# Substitutions in a minibinder against a Mogibacterium C_GCAxxG_C_C family protein

Target, a C_GCAxxG_C_C family protein from Mogibacterium: MTKETVAENFKNGIDCGQVVAGQFEEETGYSLSQLRKMSACYAAGMMRGETCGAVLAAYNVIGLIYGHDEEGDDVQKGQMLQKMLRFNELFGEKYSQGFQCKELLGADISTPEGGKKINEENLLFNLCPAICCDVVEVLKKVISE

Starting minibinder: GRFDPDDEEDLNELRDRIFDLLEELMEAQGEGDDEAMRQFYFEIFYHMYRWDADELEEAIARLEEMLRRAQ

Computed backbone of the complex, before any changes:
């Protein structure tokens, strides 16, 4: 997946969480359609400038691979938490400004003032595609460990 | 010859105008209908990067009319 491919997806209405989740069909056993639907609500930090949609999709992928789904399965829950915390560590090393859309962009996408700044600096195409690529890379590293 | 509808910088100038109009319109509405204006903002925001120059100019004209009526 390249920054150019991500940017093309954005222009076609496929958002950052959907782009990230969609790279993990093999690892999750879910179809592209299922992964995209699960991630669709994460756009623009859930329309609030909050947690980056790419990061939220990464947590969905971790949950699908490592998540516990039975009462009392503390071993599986522990494995999921270990992978989640490892992802947070590696992503946080790359992006010290934070995990929220507004922190990463330096502007609140949910406001016209923030949207203008994002547009003037072209952040949806100069930054967000790189973040998506980095999230996928970090996820692959976490899974391979 | 200045405006090129295939030039992303020229399209971004139209988008900047849209953001200015949205800010002014939200100020003119006051606090009374913030939820509806936020929904309207996001509907425009998520479509404007797929609109061509004619669609952007039409959106600008519509926003200008809405602002005039709100003042």
């Amino acid at each position: 997946m390249t920054k150019e491919t991500v940017a093309e997806n954005f222009k076609n209405g496929i958002d950052c969480g959907q782009v990230v989740a969609g790279q993990f069909e093999e690892e999750t056993g879910y179809s592209l359609s299922q992964l995209r639907k699960m991630s669709a609500c994460y756009a623009a930090g859930m329309m609030r400038g909050e947690t980056c949609g790419a990061v939220l999709a990464a947590y969905n992928v971790i949950g699908l691979i490592y998540g516990h789904d039975e009462e009392g399965d503390d071993v599986q829950k522990g494995q999921m938490l270990q992978k989640m915390l490892r992802f947070n560590e590696l992503f946080g090393e790359k992006y010290s400004q934070g995990f929220q859309c507004k922190e990463l962009l330096g502007a609140d996408i949910s406001t016209p003032e923030g949207g203008k700044k994002i547009n003037e600096e072209n952040l949806l195409f100069n930054l967000c595609p790189a973040i998506c690529c980095d999230v996928v890379e970090v996820l692959k590293k976490v899974i391979s460990e | 010859g200045r405006f090129d509808p295939d030039d992303e910088e020229d399209l971004n100038e139209l988008r900047d105008r849209i953001f200015d109009l949205l800010e002014e319109l939200m100020e003119a509405q006051g606090e009374g209908d913030d939820e509806a204006m936020r929904q309207f903002y996001f509907e425009i925001f998520y479509h404007m990067y797929r609109w061509d120059a004619d669609e952007l100019e039409e959106a600008i004209a519509r926003l200008e009319e809405m602002l005039r009526r709100a003042q």

Nothing here was measured experimentally; all structures and binding effects are computational predictions.

## E8Y and F45H

E8Y with F45H yielded a binder predicted to grip the target far less firmly than the starting design, which stayed the parent. Binder E8 had formed a salt bridge with target K11, and F45 had packed against target I109 and L124. The variant could not be placed reliably, but removing a charge pair and putting a polar ring on a hydrophobic patch could both have hurt.

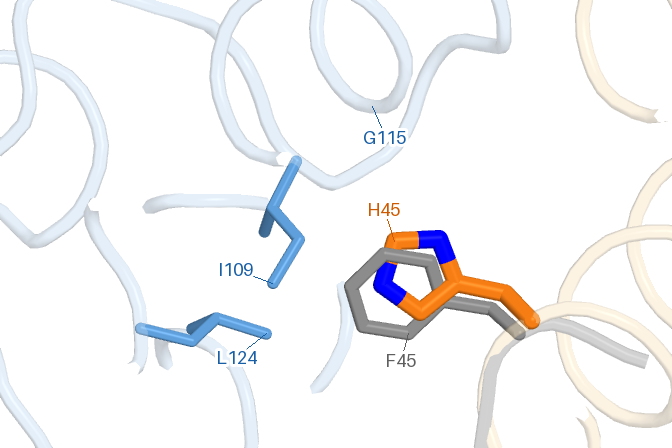
F45H near target I109, G115 and L124, with the old side chain gray, the new one orange and target residues blue. Dashes in these pictures mark polar contacts in a single prediction; the description keeps to bonds found in a majority of the models.

## Y41A, F42Y and Y46Q

My read on Y41A, F42Y and Y46Q was a probable large loss in predicted affinity, with no dependable pose. In the parent, Y41 hydrogen-bonded to the backbone of target I109 and T111 and lay against S110 through P112, a job alanine cannot do. Binder F42 and Y46 both touched target M47, so more polar replacements may have added to the cost.

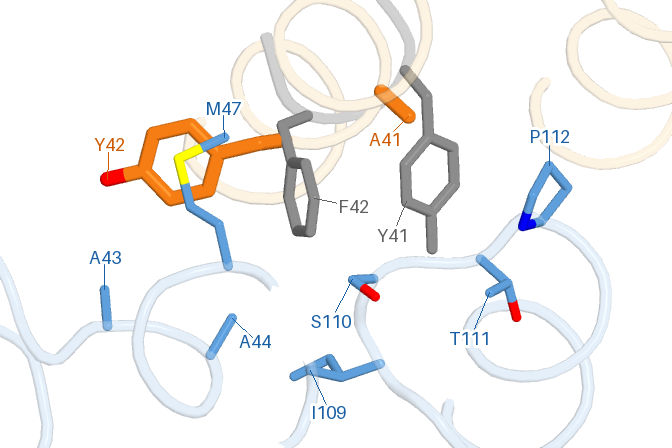
F42Y and Y41A beside target A44, M47 and I109 through P112.

## F19S, Y41K and Y46V

As a result of F19S, Y41K and Y46V, predicted affinity fell sharply. Binder F19 had covered target G115, K116 and N119; glycine leaves room for a ring to approach closely, and serine would leave that space empty. With the rings at 41 and 46 also gone and the pose unresolved, I could not apportion the loss.

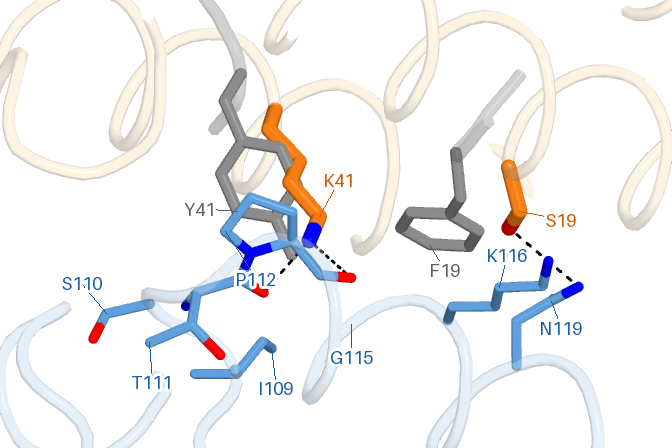
Y41K and F19S with target I109 through P112, G115, K116 and N119.

## N12Q and Y46E

With N12Q and Y46E on the binder, predicted binding was down relative to the parent. Q12 made hydrogen bonds to target N119, including its backbone, and binder E23 gained a salt bridge to target K116. However, E46 gave up the tyrosine's packing on target M47 and put a carboxylate near target D15. That repulsion seemed the likeliest liability.

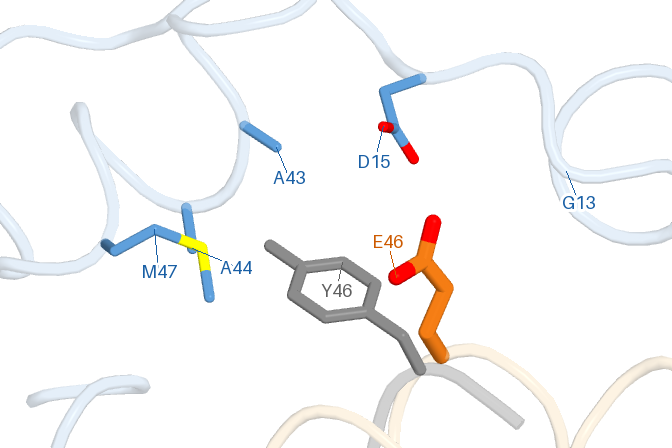
Y46E near target D15, A43, A44 and M47.

## F19L, E23R and Y41L

The F19L, E23R and Y41L substitutions greatly reduced predicted affinity and left the binding mode uncertain. Binder E23 had sat near the like-charged target E113, so arginine looked electrostatically reasonable. Any benefit was presumably outweighed by the leucines, which offer no flat ring face and, at 41, no hydroxyl for the target backbone.

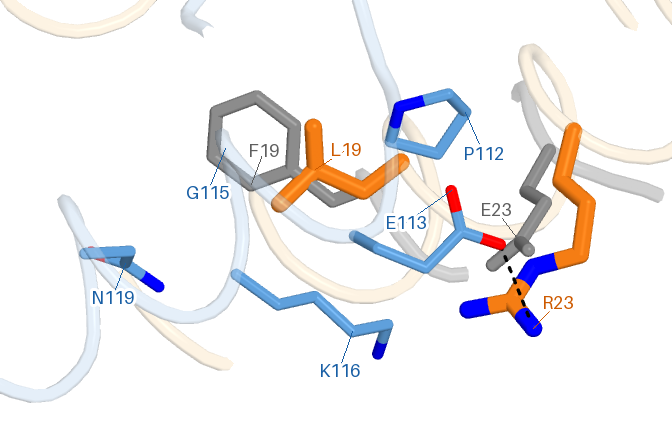
F19L and E23R facing target P112, E113, G115, K116 and N119.

## E8F, E23K and Y41F

The E8F, E23K and Y41F variant's predicted engagement with the target faded badly, and no convincing pose emerged. F41 retained the ring but lacked the hydroxyl for bonding to the backbone of target I109 and T111. That hinted that the hydroxyl mattered, although the variant also removed the salt bridge to target K11 and reversed the charge facing target E113.

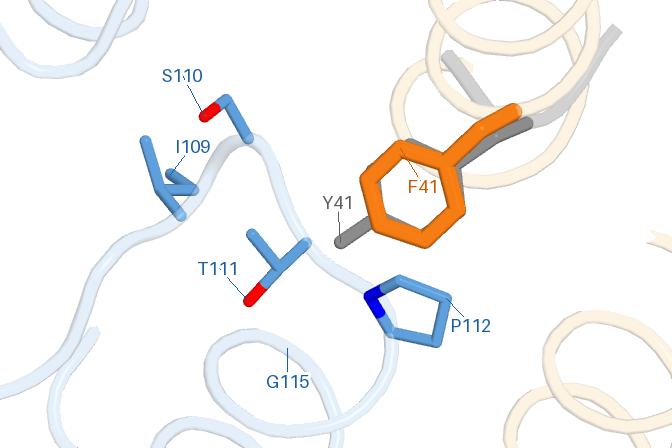
Y41F beside target I109 through P112 and G115.

## D16T, M26D and F42I

D16T, M26D and F42I gave a binder predicted to hold the target less firmly than the parent. T16 kept a hydrogen bond to target N119 and removed a like charge near E120, but no longer packed on K116 or E120. D26 lost the methionine's contact with target P112, and I42 reached target M47 but not A44 or S110. Binder L22 also left target P112, so I suspected thinner packing overall.

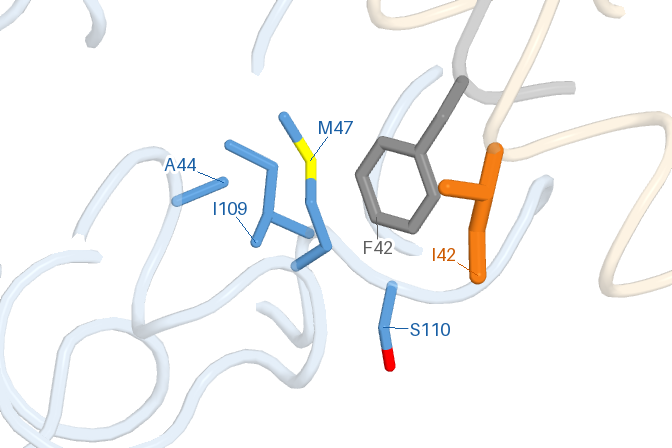
F42I among target A44, M47, I109 and S110.

## F19T and Y49W

I read F19T with Y49W as probably a large loss in predicted affinity. Binder Y49 had hydrogen-bonded to target N119 and rested on L124 and F125. Tryptophan may have been too bulky there, or threonine too small to cover target G115, but without a trustworthy pose both remained conjecture.

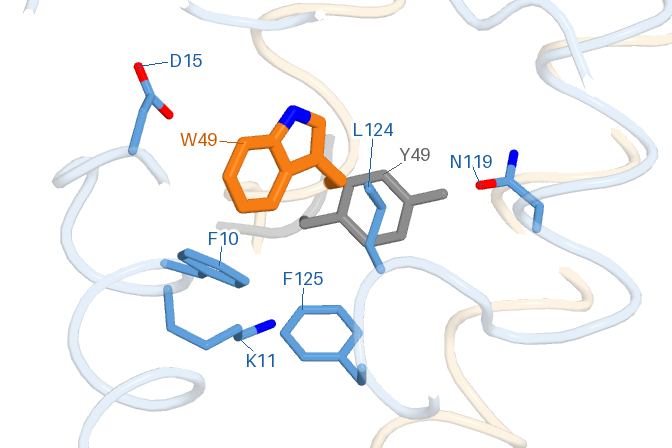
Y49W near target K11, N119, L124 and F125.

## N12F, F42A and Y46M

Following N12F, F42A and Y46M, predicted affinity decreased, and the variant had no well-defined placement. Phenylalanine put a large nonpolar group where binder N12 had made a backbone hydrogen bond with target N119. The other substitutions removed the rings from target M47, and alanine in particular probably left that surface poorly covered.

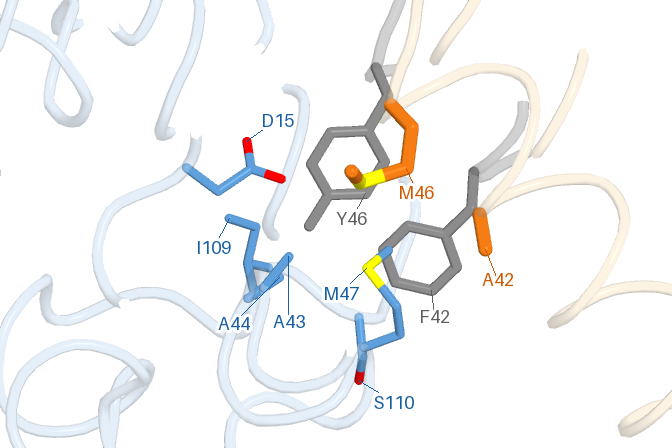
Y46M and F42A around target A43, A44, M47 and S110.

## P5L, N12S and Y49F

P5L, N12S and Y49F put predicted binding up, and this variant became the parent. S12 kept the backbone hydrogen bond with target N119 and added another to that residue, which binder R15 now bonded to as well. F49 traded its hydrogen bond for packing on target N119 while staying on L124 and F125. Binder loop position 5 made no lasting contact before or after, so I attributed the gain tentatively to the rearrangement around N119.

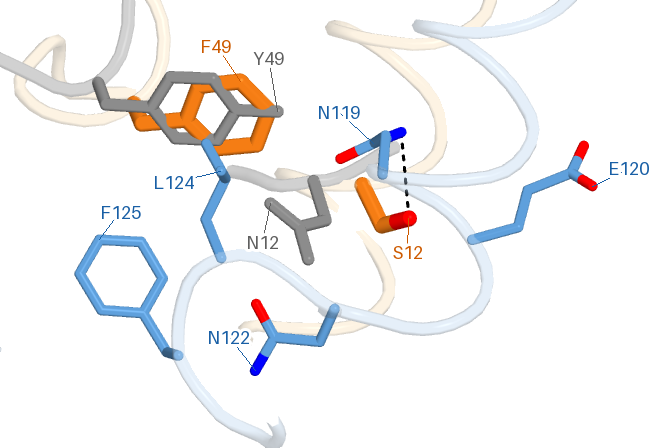
Y49F and N12S around target N119, E120, L124 and F125.

## F19Y and F49S

The F19Y and F49S substitutions strongly reduced predicted affinity relative to the new parent. Y19 touched the same target residues as the phenylalanine: P112, G115, K116 and N119. S49, however, lost hold of target N119, L124 and F125, and binder R50 came off target K11. Uncovering the hydrophobic patch was the more visible explanation, though the added hydroxyl at 19 could have had its own cost.

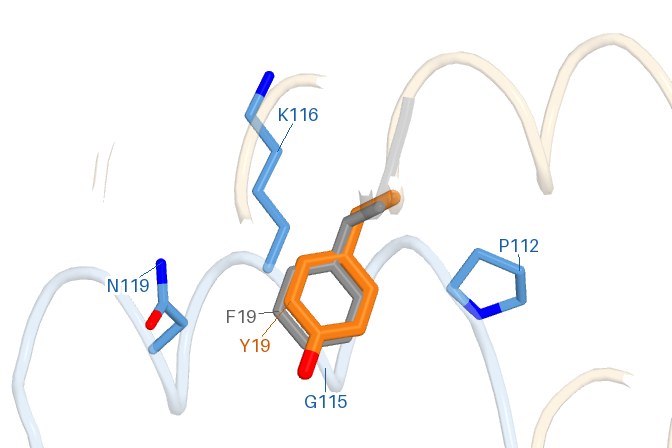
F19Y against target P112, G115, K116 and N119.

## R15H, Y41V and R50I

Predicted engagement of the R15H, Y41V and R50I variant dropped steeply, leaving no credible pose. In the parent, R15 bonded to target N119, Y41 to the backbone of target I109 and T111, and R50 leaned on target K11. Every replacement was shorter and probably could not reproduce those contacts.

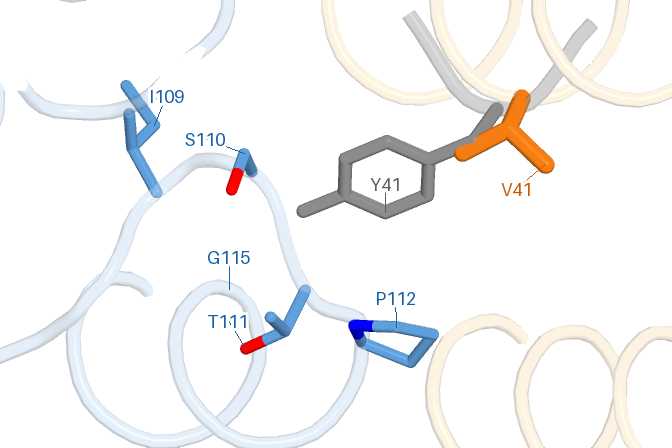
Y41V laid onto the parent's pose, with target I109 through P112 and G115.

## R38Q and F49Y

R38Q with F49Y produced a binder predicted to grip more firmly, and it replaced the parent. R38 had only grazed target M47 and S110, whereas Q38 hydrogen-bonded to the S110 backbone, a good match for a neutral amide. The restored Y49 packed on target L124 and F125 without recovering its original bond to N119. The glutamine therefore seemed the likelier contributor, although it was not tested alone.

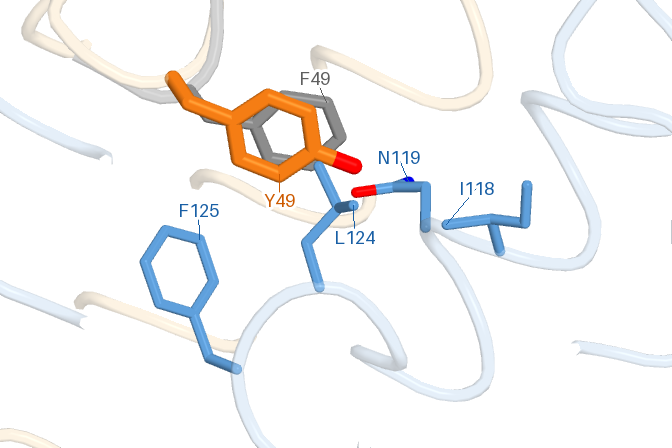
F49Y near target I118, N119, L124 and F125.

## F19L, Y41F and F42V

My reading of F19L, Y41F and F42V was a probable major loss in predicted affinity. F41 still packed along target S110 through P112 and reached G115, but the backbone hydrogen bonds were gone. L19 lost target P112, V42 lost target A44, and binder S12 and R15 each lost a hydrogen bond to target N119. New packing by binder F45 and Y46 apparently could not compensate.

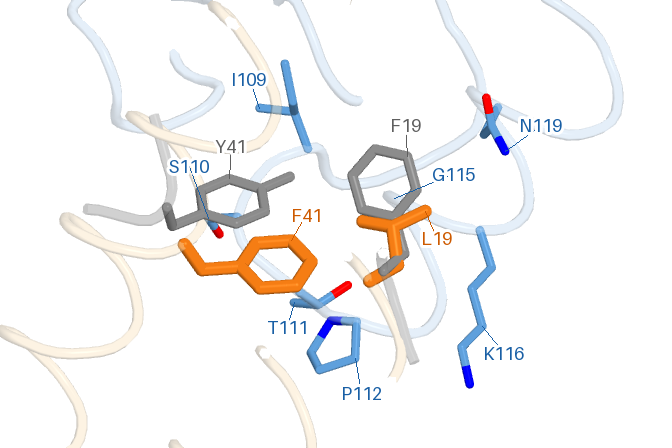
Y41F and F19L with target I109 through P112, G115, K116 and N119.

## E23I, F42L and Y49F

As a result of E23I, F42L and Y49F, predicted affinity increased, and these substitutions were carried forward. I23 preserved packing on target P112 and E113 while removing a like charge near E113, a plausible benefit. L42 stayed on target M47 and S110 but lost A44, and F49 packed on target N119 and L124.

Elsewhere, binder D16 exchanged packing and a hydrogen bond for a salt bridge with target K116. Binder R50 gained a bond to the target K11 backbone and packing on G13. With so much shifting, no single substitution could take the credit.

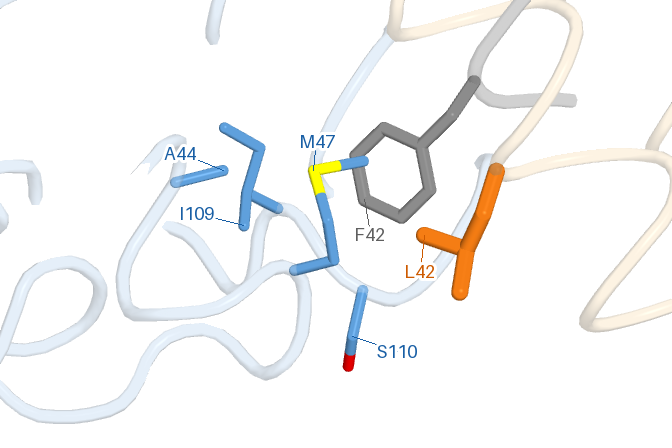
F42L beside target A44, M47, I109 and S110.

## M26F, Q38A and R50Y

With M26F, Q38A and R50Y, predicted binding was far below the parent's. F26 maintained contact with target P112, but A38 could not bond to the target S110 backbone. Y50 touched only target G13, giving up the arginine's bond to the K11 backbone and its packing on K11 and N12. Losing these polar anchors probably drove the decline.

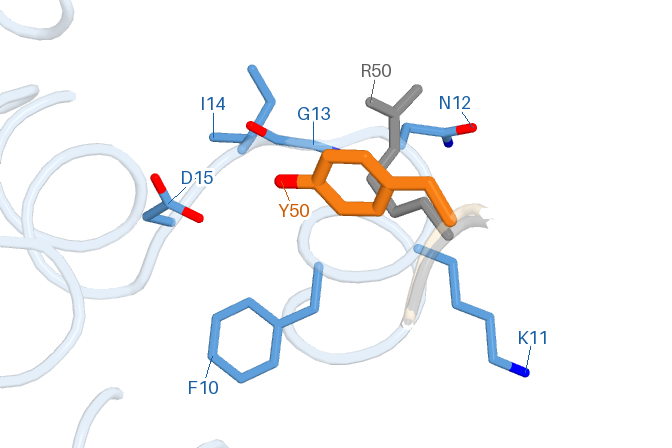
R50Y alongside target F10 through D15.

## D16Q and Y41A

The D16Q and Y41A substitutions severely reduced predicted affinity. Q16 gave up the salt bridge to target K116 but looked well accommodated, packing on K116 and E120 and hydrogen-bonding to N119 and E120. A41 merely brushed target P112, with none of the tyrosine's backbone bonds. I took position 41 as the main suspect.

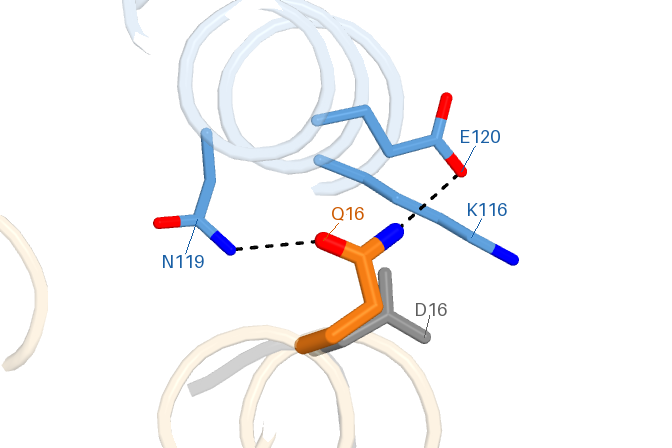
D16Q facing target K116, N119 and E120.

## Y41Q, F45D and F49I

The Y41Q, F45D and F49I variant's predicted engagement weakened greatly. Although glutamine can donate hydrogen bonds, Q41 only packed on target P112. D45 scarcely reached target I109 and G115, a nonpolar surface ill suited to a carboxylate, and I49 touched target F125 instead of N119 and L124. Binder Q38 also lost its bond to target S110, suggesting that the second helix was less well seated.

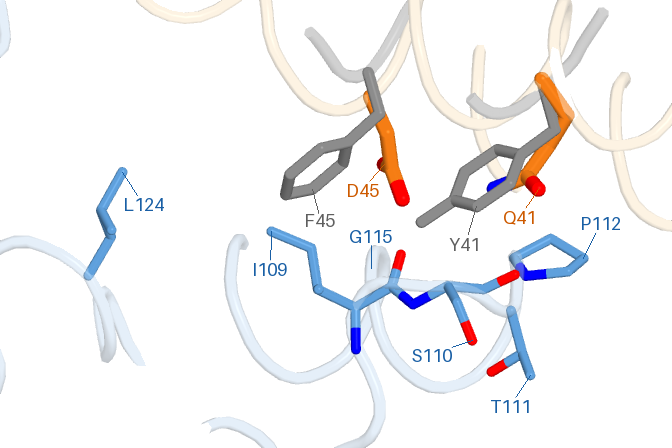
Y41Q and F45D near target I109 through P112, G115 and L124.

## F19Y, Y41L and F45I

F19Y, Y41L and F45I yielded a binder predicted to grip far less firmly than the parent. Y19 again preserved the phenylalanine's contacts, but L41 kept only target P112, and I45 just skimmed target I109 through P112. Binder R50 lost target K11, and binder F49 lost target N119. Hydrophobicity alone apparently did not replace the shape and reach of the rings at 41 and 45.

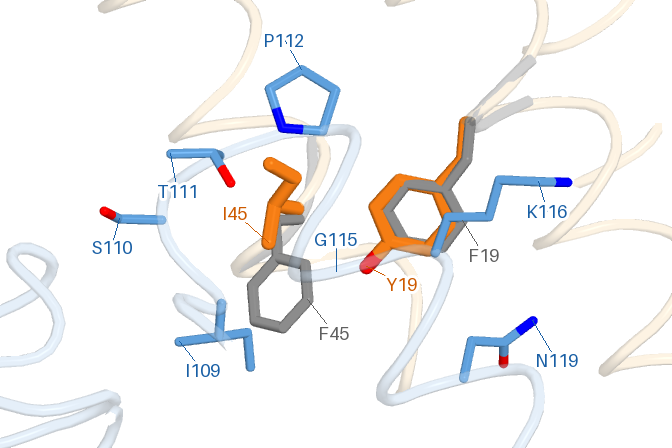
F19Y and F45I with target I109 through P112, G115, K116 and N119.

## The resulting design

The best design was the E23I, F42L and Y49F variant, which also carried P5L, N12S and R38Q. It was predicted to bind far better than the start, with a confidently modelled interface.

Final sequence: GRFDLDDEEDLSELRDRIFDLLIELMEAQGEGDDEAMQQFYLEIFYHMFRWDADELEEAIARLEEMLRRAQ

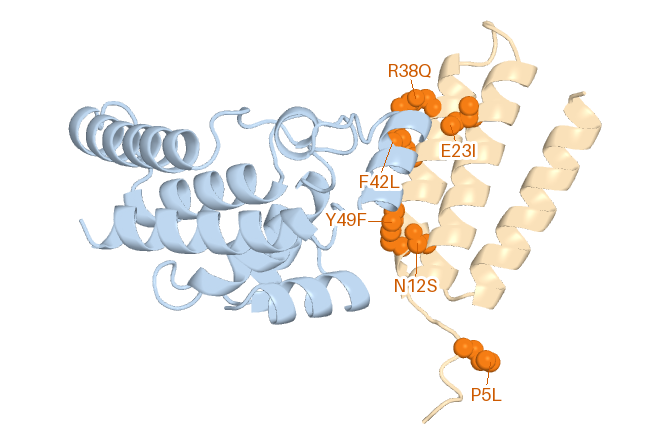
The whole final complex, with the target pale blue, the binder pale orange and side chains that differ from the start as orange spheres.

## What the predictions favored

The predictions favored an aromatic core on the binder: Y41 bonding to the backbone of target I109 and T111, F19 lying across target P112, G115, K116 and N119, and F45 on target I109 and G115. Every variant that replaced one of these fared far worse, though none changed it alone. Binder position 49 accepted phenylalanine or tyrosine against target L124, while variants with serine, isoleucine or tryptophan there did poorly.

Around that core, the favored binder offered nonpolar surface, with I23 and M26 on target P112, and L42 and Y46 on target M47. Its polar groups had specific partners on the target: S12 and R15 met N119, D16 and D20 paired with K116, and Q38 and R50 bonded to the backbone at S110 and K11, respectively.

The predictions argued against shrinking the core rings, removing the Y41 hydroxyl or giving up the backbone bonds at binder positions 38 and 50. They also suggested keeping acidic side chains away from target D15, E113 and the nonpolar surface at I109.